# Reading a nanobody interface on a LytR/AlgR response regulator

The surface this nanobody covers is made of short strands, a connecting loop and neighbouring helices. It belongs to a LytR/AlgR family response regulator transcription factor from Bifidobacterium, of which the sequence here may be a single domain.

Target: MRIPLADIRYLDVRRNYVTVHADRDYTVKRPLGEFEAELGDGFCRVGRAMIVNLRRIRCVGRSSVQLTDGTTLPLPRGAYEPLNRAIIDQT

Starting nanobody: EVQLVESGGGQVETGGSLRLSCQASGSISSIGMMAWFRQRPGKEREFVATIQIMDGGTTYGSSVKGRFTISRDNAKSTVYLQMNSLKPEDTAVYYCYAWLAGRHSWGQGTQVTVSS

The predicted pose of the binder on its target:
């Protein structure tokens, strides 16, 4: 992994491909869980298909999360509480 | 930069109530969440309550749930903590907190003292 962690906004998976959304998109064939283990505490798993950089979150709603660049991502049912907890724990 | 100023602390008897206020100023348009934390004597700072700016969603620490209520006045960028049924264990310095685009902003704190 050669992308600086601070450059990563979020990751998502479609089928068997993970896209790392940084200064540009990097798509690789690796399980999302491997990235989750490598990325560590600054990142939070959101549902089955996404990992978000906590430092890139602007605000969290019940059904969506908005990132600092204006990107709005859907928030799966059940992800609201864990995501808020993860933000609080980063204090 | 965001500045947070707490007020409303003081001394109250067990069973009493207080309302804390936190006024945010500066670059406040980027605030995504505001919260209250507290530091009890000899303890680490702990979470009390949060409010999400986007939709008003709230979360509470287990020791205060049902007794404390966090609320917000959107027009004034002010967050409140209504503290009811106060106990001596609630004695602490209470800190206002804002999450702002991945950054943490803290107030200087206000003392709450609950006497027997």
């Amino acid at each position: 992994m050669r992308i600086p962690l601070a450059d990563i906004r979020y990751l998502d998976v479609r089928r068997n491909y993970v896209t790392v959304h940084a200064d540009r998109d990097y798509t690789v064939k690796r399980p999302l869980g491997e990235f989750e283990a490598e990325l560590g505490d600054g990142f939070c798993r959101v549902g089955r298909a996404m990992i978000v950089n906590l430092r890139r979150i602007r605000c969290v709603g019940r059904s969506s999360v908005q990132l600092t660049d204006g990107t709005t991502l859907p928030l799966p049912r059940g992800a609201y509480e864990p995501l808020n907890r993860a933000i609080i724990d980063q204090t | 930069e965001v500045q947070l100023v707490e007020s409303g602390g003081g001394q109250v008897e067990t069973g009493g109530s207080l309302r804390l206020s936190c006024q945010a100023s500066g670059s406040i348009s980027s605030i995504g969440m505001m919260a209250w934390f507290r530091q009890r004597p000899g303890k680490e700072r702990e979470f009390v309550a949060t409010i999400q700016i986007m939709d008003g969603g709230t979360t509470y620490g287990s020791s205060v749930k049902g007794r404390f209520t966090i609320s917000r006045d959107n027009a004034k960028s002010t967050v409140y903590l209504q503290m009811n049924s106060l106990k001596p264990e609630d004695t602490a310095v209470y800190y206002c907190y804002a999450w702002l685009a991945g950054r943490h902003s803290w107030g200087q704190g206000t003392q709450v003292t609950v006497s027997s």

All structures and binding outcomes here are computed, and none has been measured. Numbering runs sequentially along each chain and follows no antibody scheme.

At the start, the nanobody's CDR1 loop meets the target's Arg58, and CDR2 lies along target residues 59 to 62. CDR3 and the framework reach the target's Leu54, Ile87, Ile88 and Thr91. Each trial makes substitutions in the nanobody and is compared with the reference, the best design so far.

## The central strand and flanking helices

Trial 1 is Thr50Ile + Ile53Glu, both in CDR2. Thr50 rests on the target's Ile88, while Ile53 has no steady partner. If built, would this variant bind better than the starting design?

Result: Most likely yes, by prediction, and it becomes the reference. Ile50 only grazes the target's Ile88, and Glu53 has no steady contact yet. The binder's Met54 gains the target's Val65, while its Trp99 loses Leu54 and Ile87. These contacts do not explain the gain or assign it to either substitution.

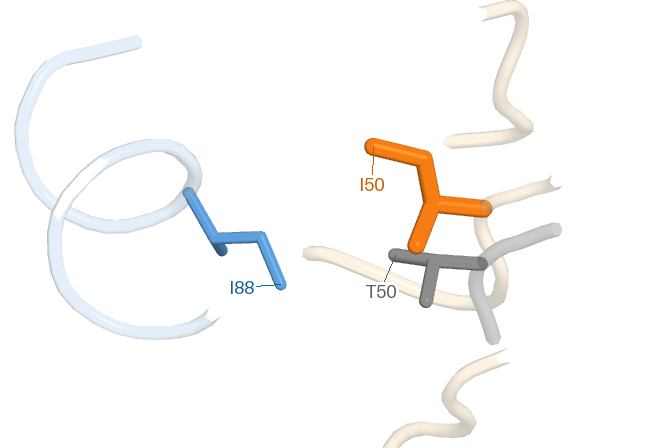
Thr50Ile beside the target's Ile88, with the old side chain gray, the new one orange and target residues blue. Each close-up shows one of several predicted models, with close polar atoms joined by dashes; the discussion ignores those that don't recur across predictions.

Trial 2 is Gly32Ser + Ala101Val. Gly32 in CDR1 brushes the target's Arg58 and Cys59, and Ala101 in CDR3 leans on its Thr68. Would the pair help or hurt?

Result: Hurt, in the prediction. Ser32 hydrogen-bonds to the target's Arg58 backbone and Val101 keeps Thr68, but the binder's Ser29 and Gln52 lose hydrogen bonds to Arg58 and Val60. The new bond may come at the price of shifting its neighbours.

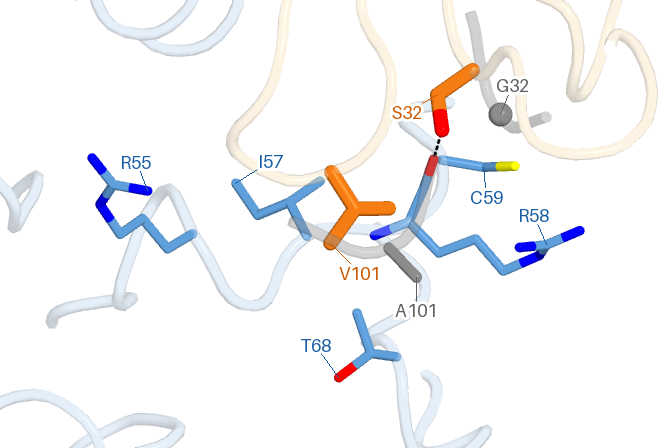
Gly32Ser + Ala101Val with the target's Arg55, Arg58, Cys59 and Thr68.

Trial 3 is Gly32Phe + Trp99Glu. Gly32 skims the same strand, while Trp99 in CDR3 lies against the target's Arg55 and hydrogen-bonds to its Ile57 backbone. Does this variant at least match the reference?

Result: No, it is predicted to fall far short, and no reliable complex emerges. Adding a ring beside the strand and trading a broad aromatic surface for a charge could each be responsible.

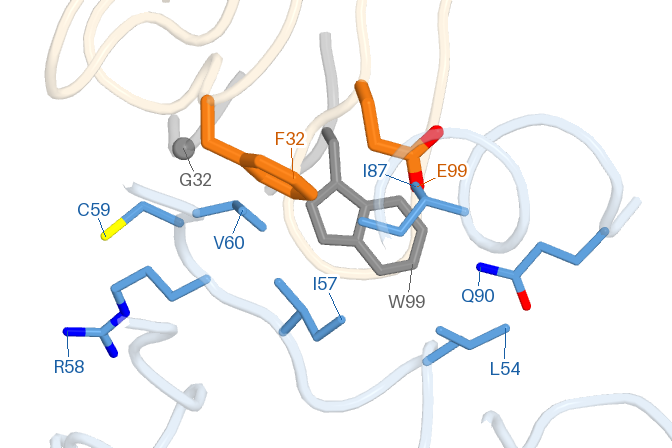
Gly32Phe + Trp99Glu with the target's Leu54, Ile57, Arg58, Cys59 and Ile87.

Trial 4 is Met54Tyr. This CDR2 methionine nestles among the target's Cys59, Val60, Gly61, Val65 and Gln66. Would tyrosine there outdo the reference?

Result: Probably not; predicted binding is far worse, with no convincing placement. A flexible methionine can presumably follow the contour between these strands where a rigid ring cannot.

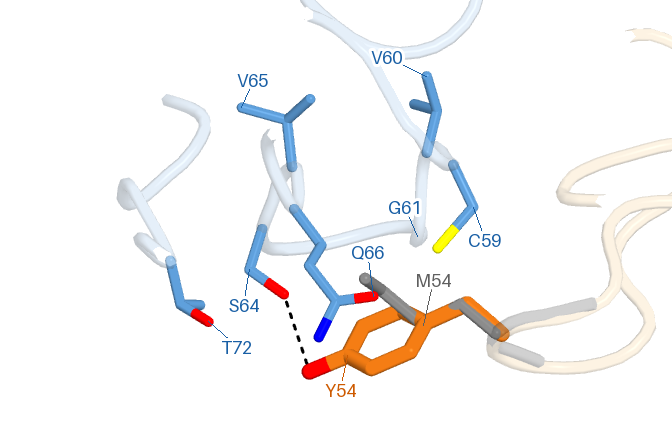
Met54Tyr among the target's Cys59, Val60, Gly61, Val65 and Gln66.

Trial 5 is Gln52His. Gln52 in CDR2 touches the target's Val60 and hydrogen-bonds to both that residue's backbone and Asn84. Would histidine help or hurt?

Result: Help, as modelled, and it joins the reference. His52 keeps both bonds and adds packing against the target's Tyr80. The binder's Ser30 and Thr58 also gain backbone hydrogen bonds, to Arg58 and Tyr80 respectively. The ring likely bridges strand and helix as glutamine does, with less flexibility.

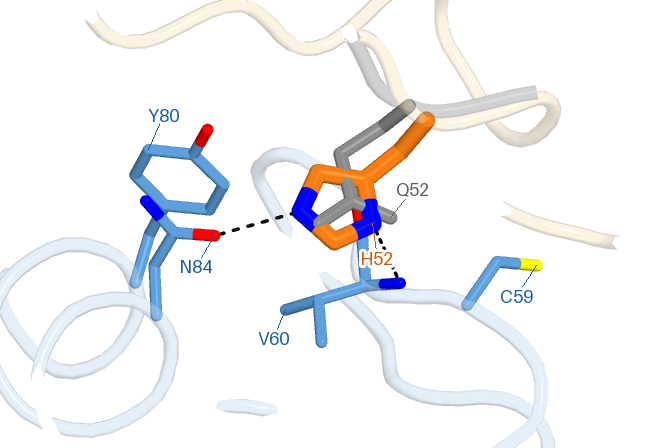
Gln52His with the target's Val60, Tyr80 and Asn84.

## Around the target's Arg55 and Arg58

Trial 6 is Ala101His. Ala101 now sits at the fringe of the target's Arg55 and Thr68. Is this variant at least as good as the reference?

Result: No, the prediction puts it far below, without a dependable binding mode. The larger side chain may be hard to accommodate in CDR3 as it stands, though no contacts are available to confirm that.

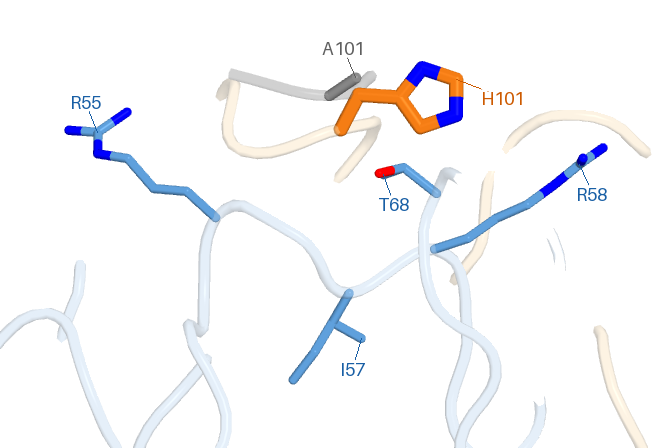
Ala101His near the target's Arg55 and Thr68.

Trial 7 is Gly32Thr, at the glycine that grazes the target's Arg58 and Cys59. Would it bind better than the reference?

Result: Probably not; it is computed to be far worse, and the complex becomes uncertain. With only this position changed, glycine itself appears to matter, perhaps by letting CDR1 bend or lie close to the strand.

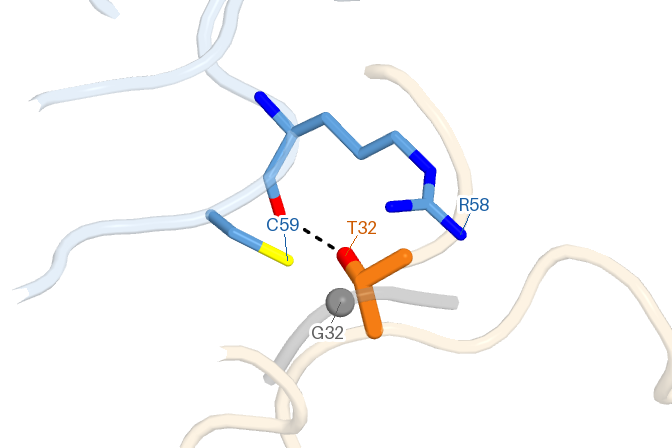
Gly32Thr beside the target's Arg58 and Cys59.

Trial 8 is Trp99Phe. In the reference, Trp99 rests against the target's Arg55. Would the smaller aromatic help or hurt?

Result: Hurt, and badly, since the prediction finds no trustworthy pose. Phenylalanine lacks both the breadth of tryptophan and the ring NH that can bond to target backbone, so being aromatic seems insufficient.

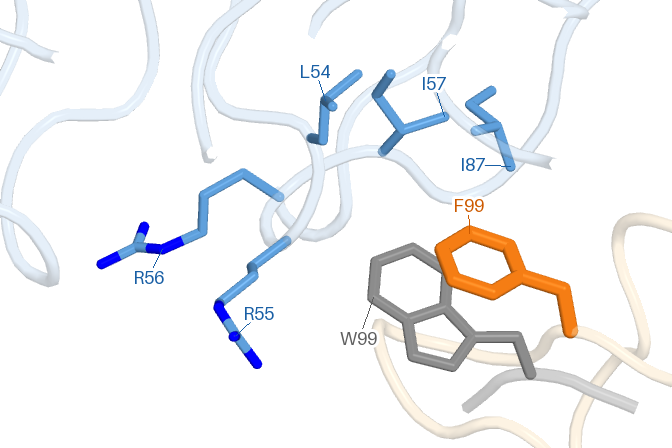
Trp99Phe with the target's Leu54, Arg55, Ile57 and Ile87.

Trial 9 is Gly32Ser + Glu53Gln. Gly32 borders the target's Arg58, with which the binder's Glu53 by now forms a salt bridge. Does the variant meet the reference's standard?

Result: No, it is expected to fall well short, and no firm complex appears. Glutamine removes the charge behind the salt bridge, but losing the glycine could also account for this.

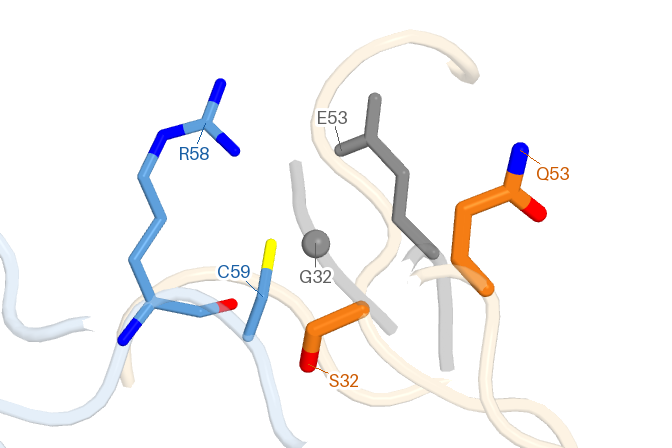
Gly32Ser + Glu53Gln beside the target's Arg58 and Cys59.

Trial 10 is Gly32Val + Glu53Asp, at the same two positions facing the target's Arg58 and Cys59. Would this version beat the reference?

Result: Probably not; predicted binding drops sharply, with no reliable arrangement. Aspartate keeps the charge but has less reach. Valine, however, is branched like the threonine of trial 7, so aspartate may not be to blame.

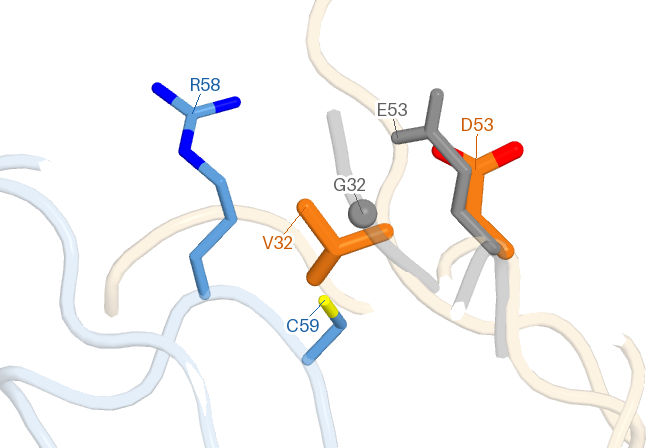
Gly32Val + Glu53Asp beside the target's Arg58 and Cys59.

## Backbone contacts along the loops

Trial 11 is Ser30Gly. Ser30 in CDR1 hydrogen-bonds to the target's Arg58 through its own backbone. Would removing the side chain help or hurt?

Result: Neither, really, in the prediction, so the reference stays. Gly30 retains the bond, which needs no side chain. The binder's Ser29 and Ile31 lose their bonds to Arg58 while its Met33 gains packing there, possibly in compensation.

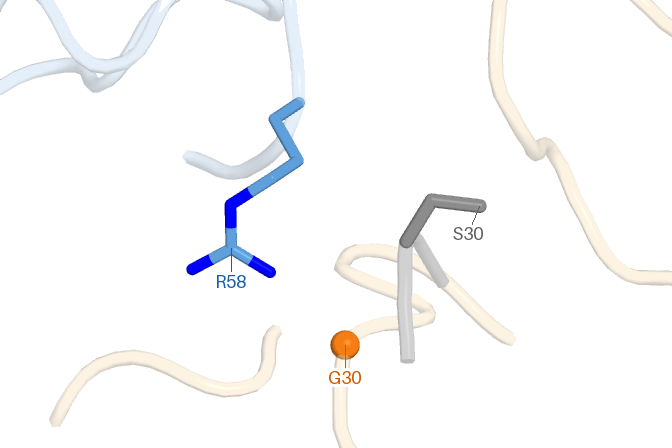
Ser30Gly near the target's Arg58.

Trial 12 is Thr58Tyr. The backbone of this CDR2 threonine hydrogen-bonds to the target's Tyr80. Does the variant measure up to the reference?

Result: Yes, it is predicted to surpass it, and takes its place. The binder's Tyr58 keeps the backbone bond, while His52 stops packing on the target's Tyr80. No new contact accounts for the improvement.

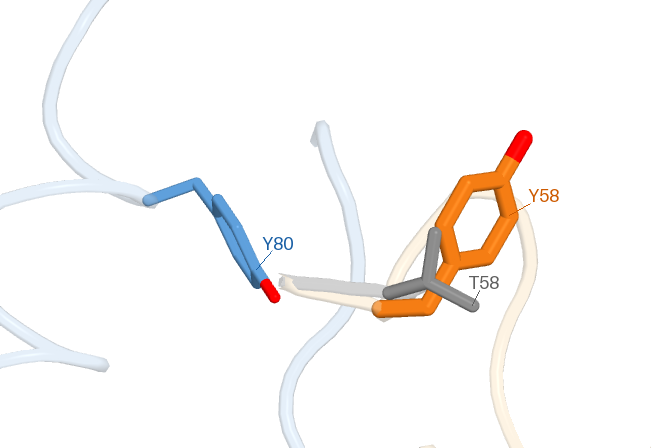
Thr58Tyr beside the target's Tyr80.

Trial 13 is Gly32Glu + Gly102Leu. Gly32 skirts the target's Arg58 and Cys59, and the backbone of Gly102 in CDR3 bonds to its Arg55. Would this variant bind better?

Result: Probably not; it is modelled as far worse, with no credible pose. An acid near arginine sounds attractive, but replacing two glycines may deny the loops the shapes they need.

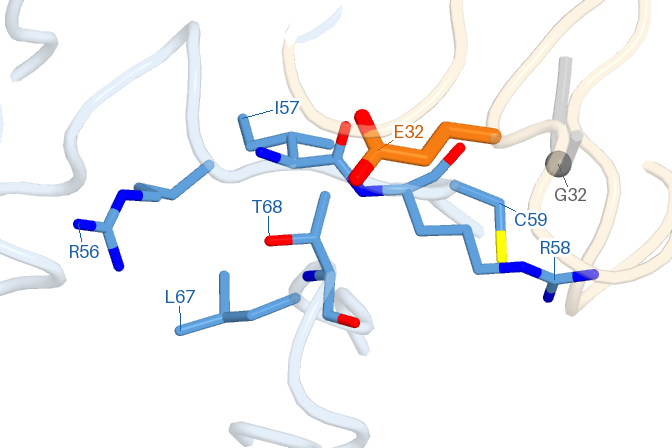
Gly32Glu, laid onto the earlier design's pose, with the target's Ile57, Arg58, Cys59 and Thr68.

Trial 14 is Ser29Asp. Ser29 is another CDR1 residue whose backbone bonds to the target's Arg58. Would a negative charge here help or hurt?

Result: Neither; the two are predicted to be about even, and serine stays. Asp29 keeps the backbone bond but forms no salt bridge, which suggests the side chain contributes little.

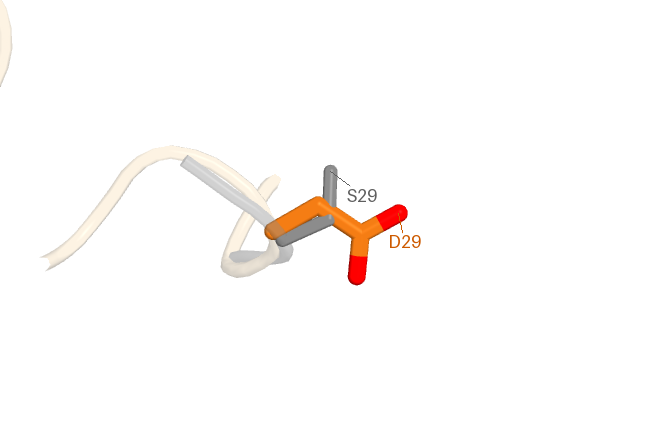
Ser29Asp, with no target residue close enough to be drawn.

## The rim, from the target's Arg62 to Thr91

Trial 15 is Gly32Leu + Tyr97Asn. Gly32 lightly touches the target's Arg58 and Cys59, while Tyr97 in CDR3 rests on its Thr91. Is the variant at least the reference's equal?

Result: No, it is predicted to fall short. Leu32 does pack against Arg58 and Cys59, but the binder's Ser30 and Ile31 lose their backbone bonds to Arg58, and Asn97 has no steady contact. A side chain can evidently fit at position 32, though perhaps only by disturbing CDR1.

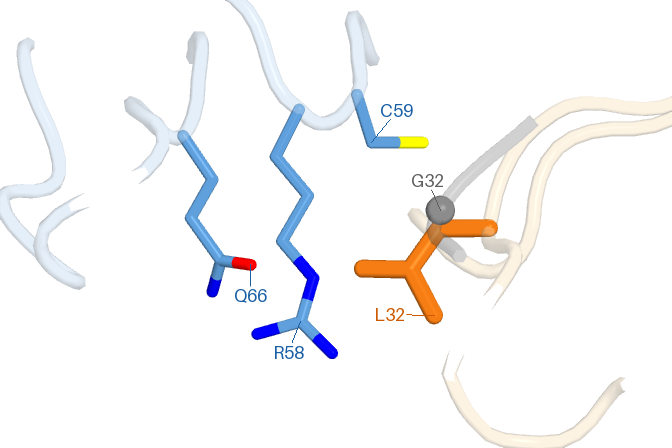
Gly32Leu with the target's Arg58, Cys59 and Gln66.

Trial 16 is Ile31Met + Gly56Ala. The backbone of Ile31 bonds to the target's Arg58, and Gly56 in CDR2 grazes its Arg62 and Tyr80. Would this variant outperform the reference?

Result: Probably not; predicted binding is far worse. Ala56 gains packing and a backbone bond with the target's Arg62, but the binder's Asp55 loses its backbone bond to that residue. Met31 scarcely reaches Arg58, and Gly102 lets go of the target's Arg55. Small displacements may be spreading across all three loops.

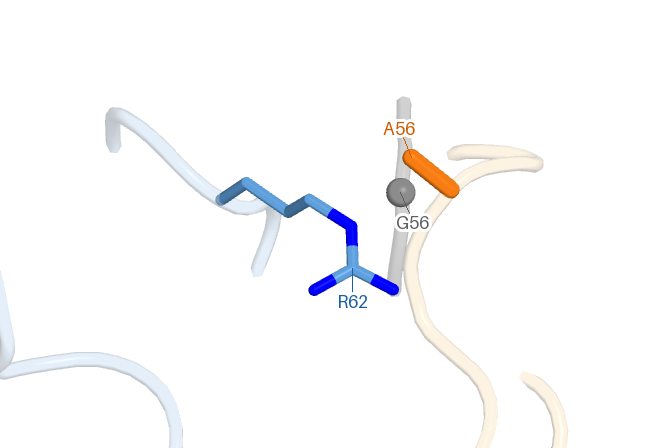
Gly56Ala beside the target's Arg62.

Trial 17 is Tyr97Thr + Ala101His, both in CDR3. Tyr97 lies on the target's Thr91, and Ala101 brushes its Arg55 and Thr68. Would the pair help or hurt?

Result: Help, by prediction, making this the new reference. Thr97 has no steady contact, but the backbone of His101 bonds to the target's Arg55. The binder's Trp99 gains packing and a hydrogen bond with the target's Leu54, and its Tyr58 gains a backbone bond to Arg62.

Ala101His alone fared very poorly in trial 6, so context matters. A smaller residue at 97 may let CDR3 settle differently, although Thr58Tyr has also arrived since then.

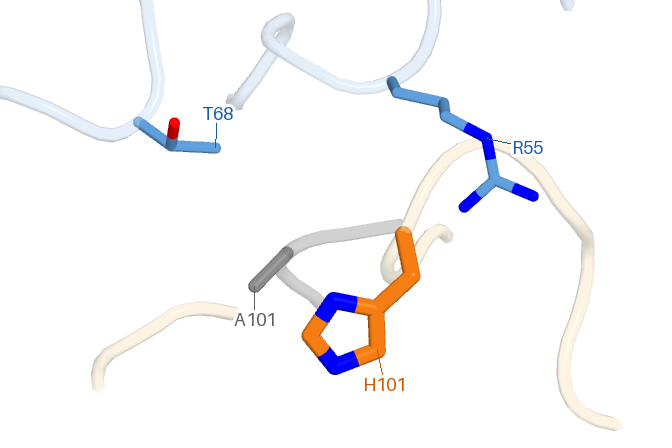
Ala101His near the target's Arg55 and Thr68.

Trial 18 is Glu53Tyr + Gly102Ile. Glu53 forms the salt bridge to the target's Arg58, and Gly102 lightly touches its Leu54, Arg55 and Gln90. Does this variant clear the reference's bar?

Result: No, it is computed to fall short. Tyr53 gives up the salt bridge and merely brushes the target's Cys59. Ile102 packs on Arg55, but Trp99 loses the target's Leu54 and Gln90. Either loss could outweigh the added packing.

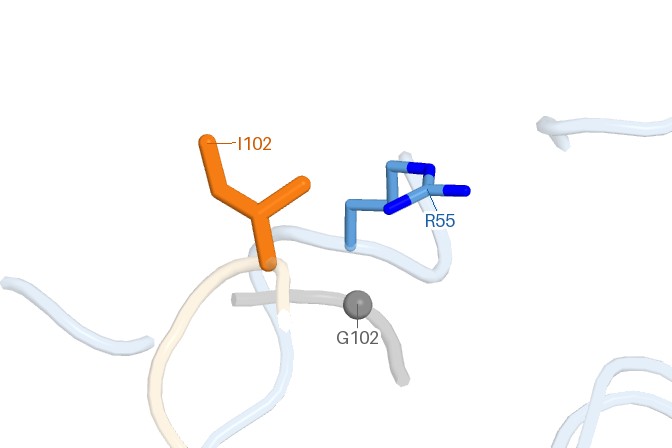
Gly102Ile beside the target's Arg55, with the old binder laid onto the new pose.

## What this surface asks of a binder

The best design overall comes from trial 17 and carries Thr50Ile + Gln52His + Ile53Glu + Thr58Tyr + Tyr97Thr + Ala101His. Its modelled interface is confident, and it is predicted to bind far better than the starting nanobody.

Final nanobody: EVQLVESGGGQVETGGSLRLSCQASGSISSIGMMAWFRQRPGKEREFVAIIHEMDGGYTYGSSVKGRFTISRDNAKSTVYLQMNSLKPEDTAVYYCTAWLHGRHSWGQGTQVTVSS

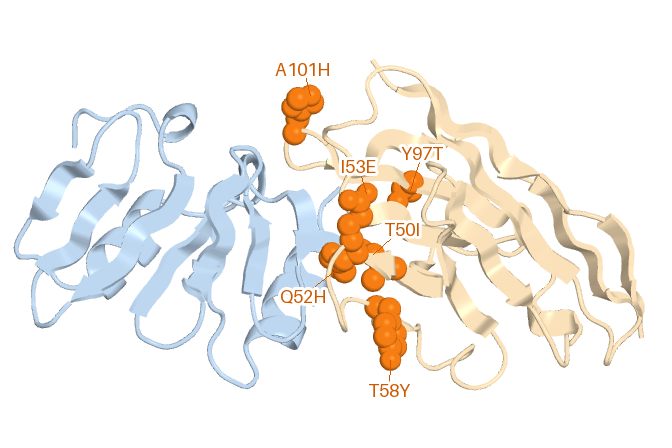
The whole final complex, with the target pale blue, the binder pale orange and side chains that differ from the start as orange spheres.

The predictions favor an interface centred on CDR2. The binder's flexible Met54 fits the target's strands from Cys59 to Gln66, while its His52 bridges the Val60 backbone and Asn84. Its Glu53 pairs with the target's Arg58, though that charge is never tested alone. Tyrosine is preferred to threonine at binder position 58, for reasons the contacts leave open.

On the helices, the models favor tryptophan at binder position 99, which packs on the target's Leu54, Ile87 and Gln90 and bonds to the Leu54 and Ile57 backbone. The binder's hydrophobic Phe47 and Ile50 cover the target's Ile88. His101 is favored only in a design that also has Thr97 and Tyr58.

Much of the remaining grip runs from binder backbone to the target's Arg55, Arg58, Arg62 and Tyr80, so loop shape probably matters as much as side-chain chemistry. Binder positions 29 and 30 tolerate the changes tried. The predictions favor keeping Gly32 and, on evidence from paired substitutions only, Gly56 and Gly102. They argue against tyrosine at binder position 54, a smaller residue at 99, and added bulk that wins one contact while unsettling the hydrogen bonds around it.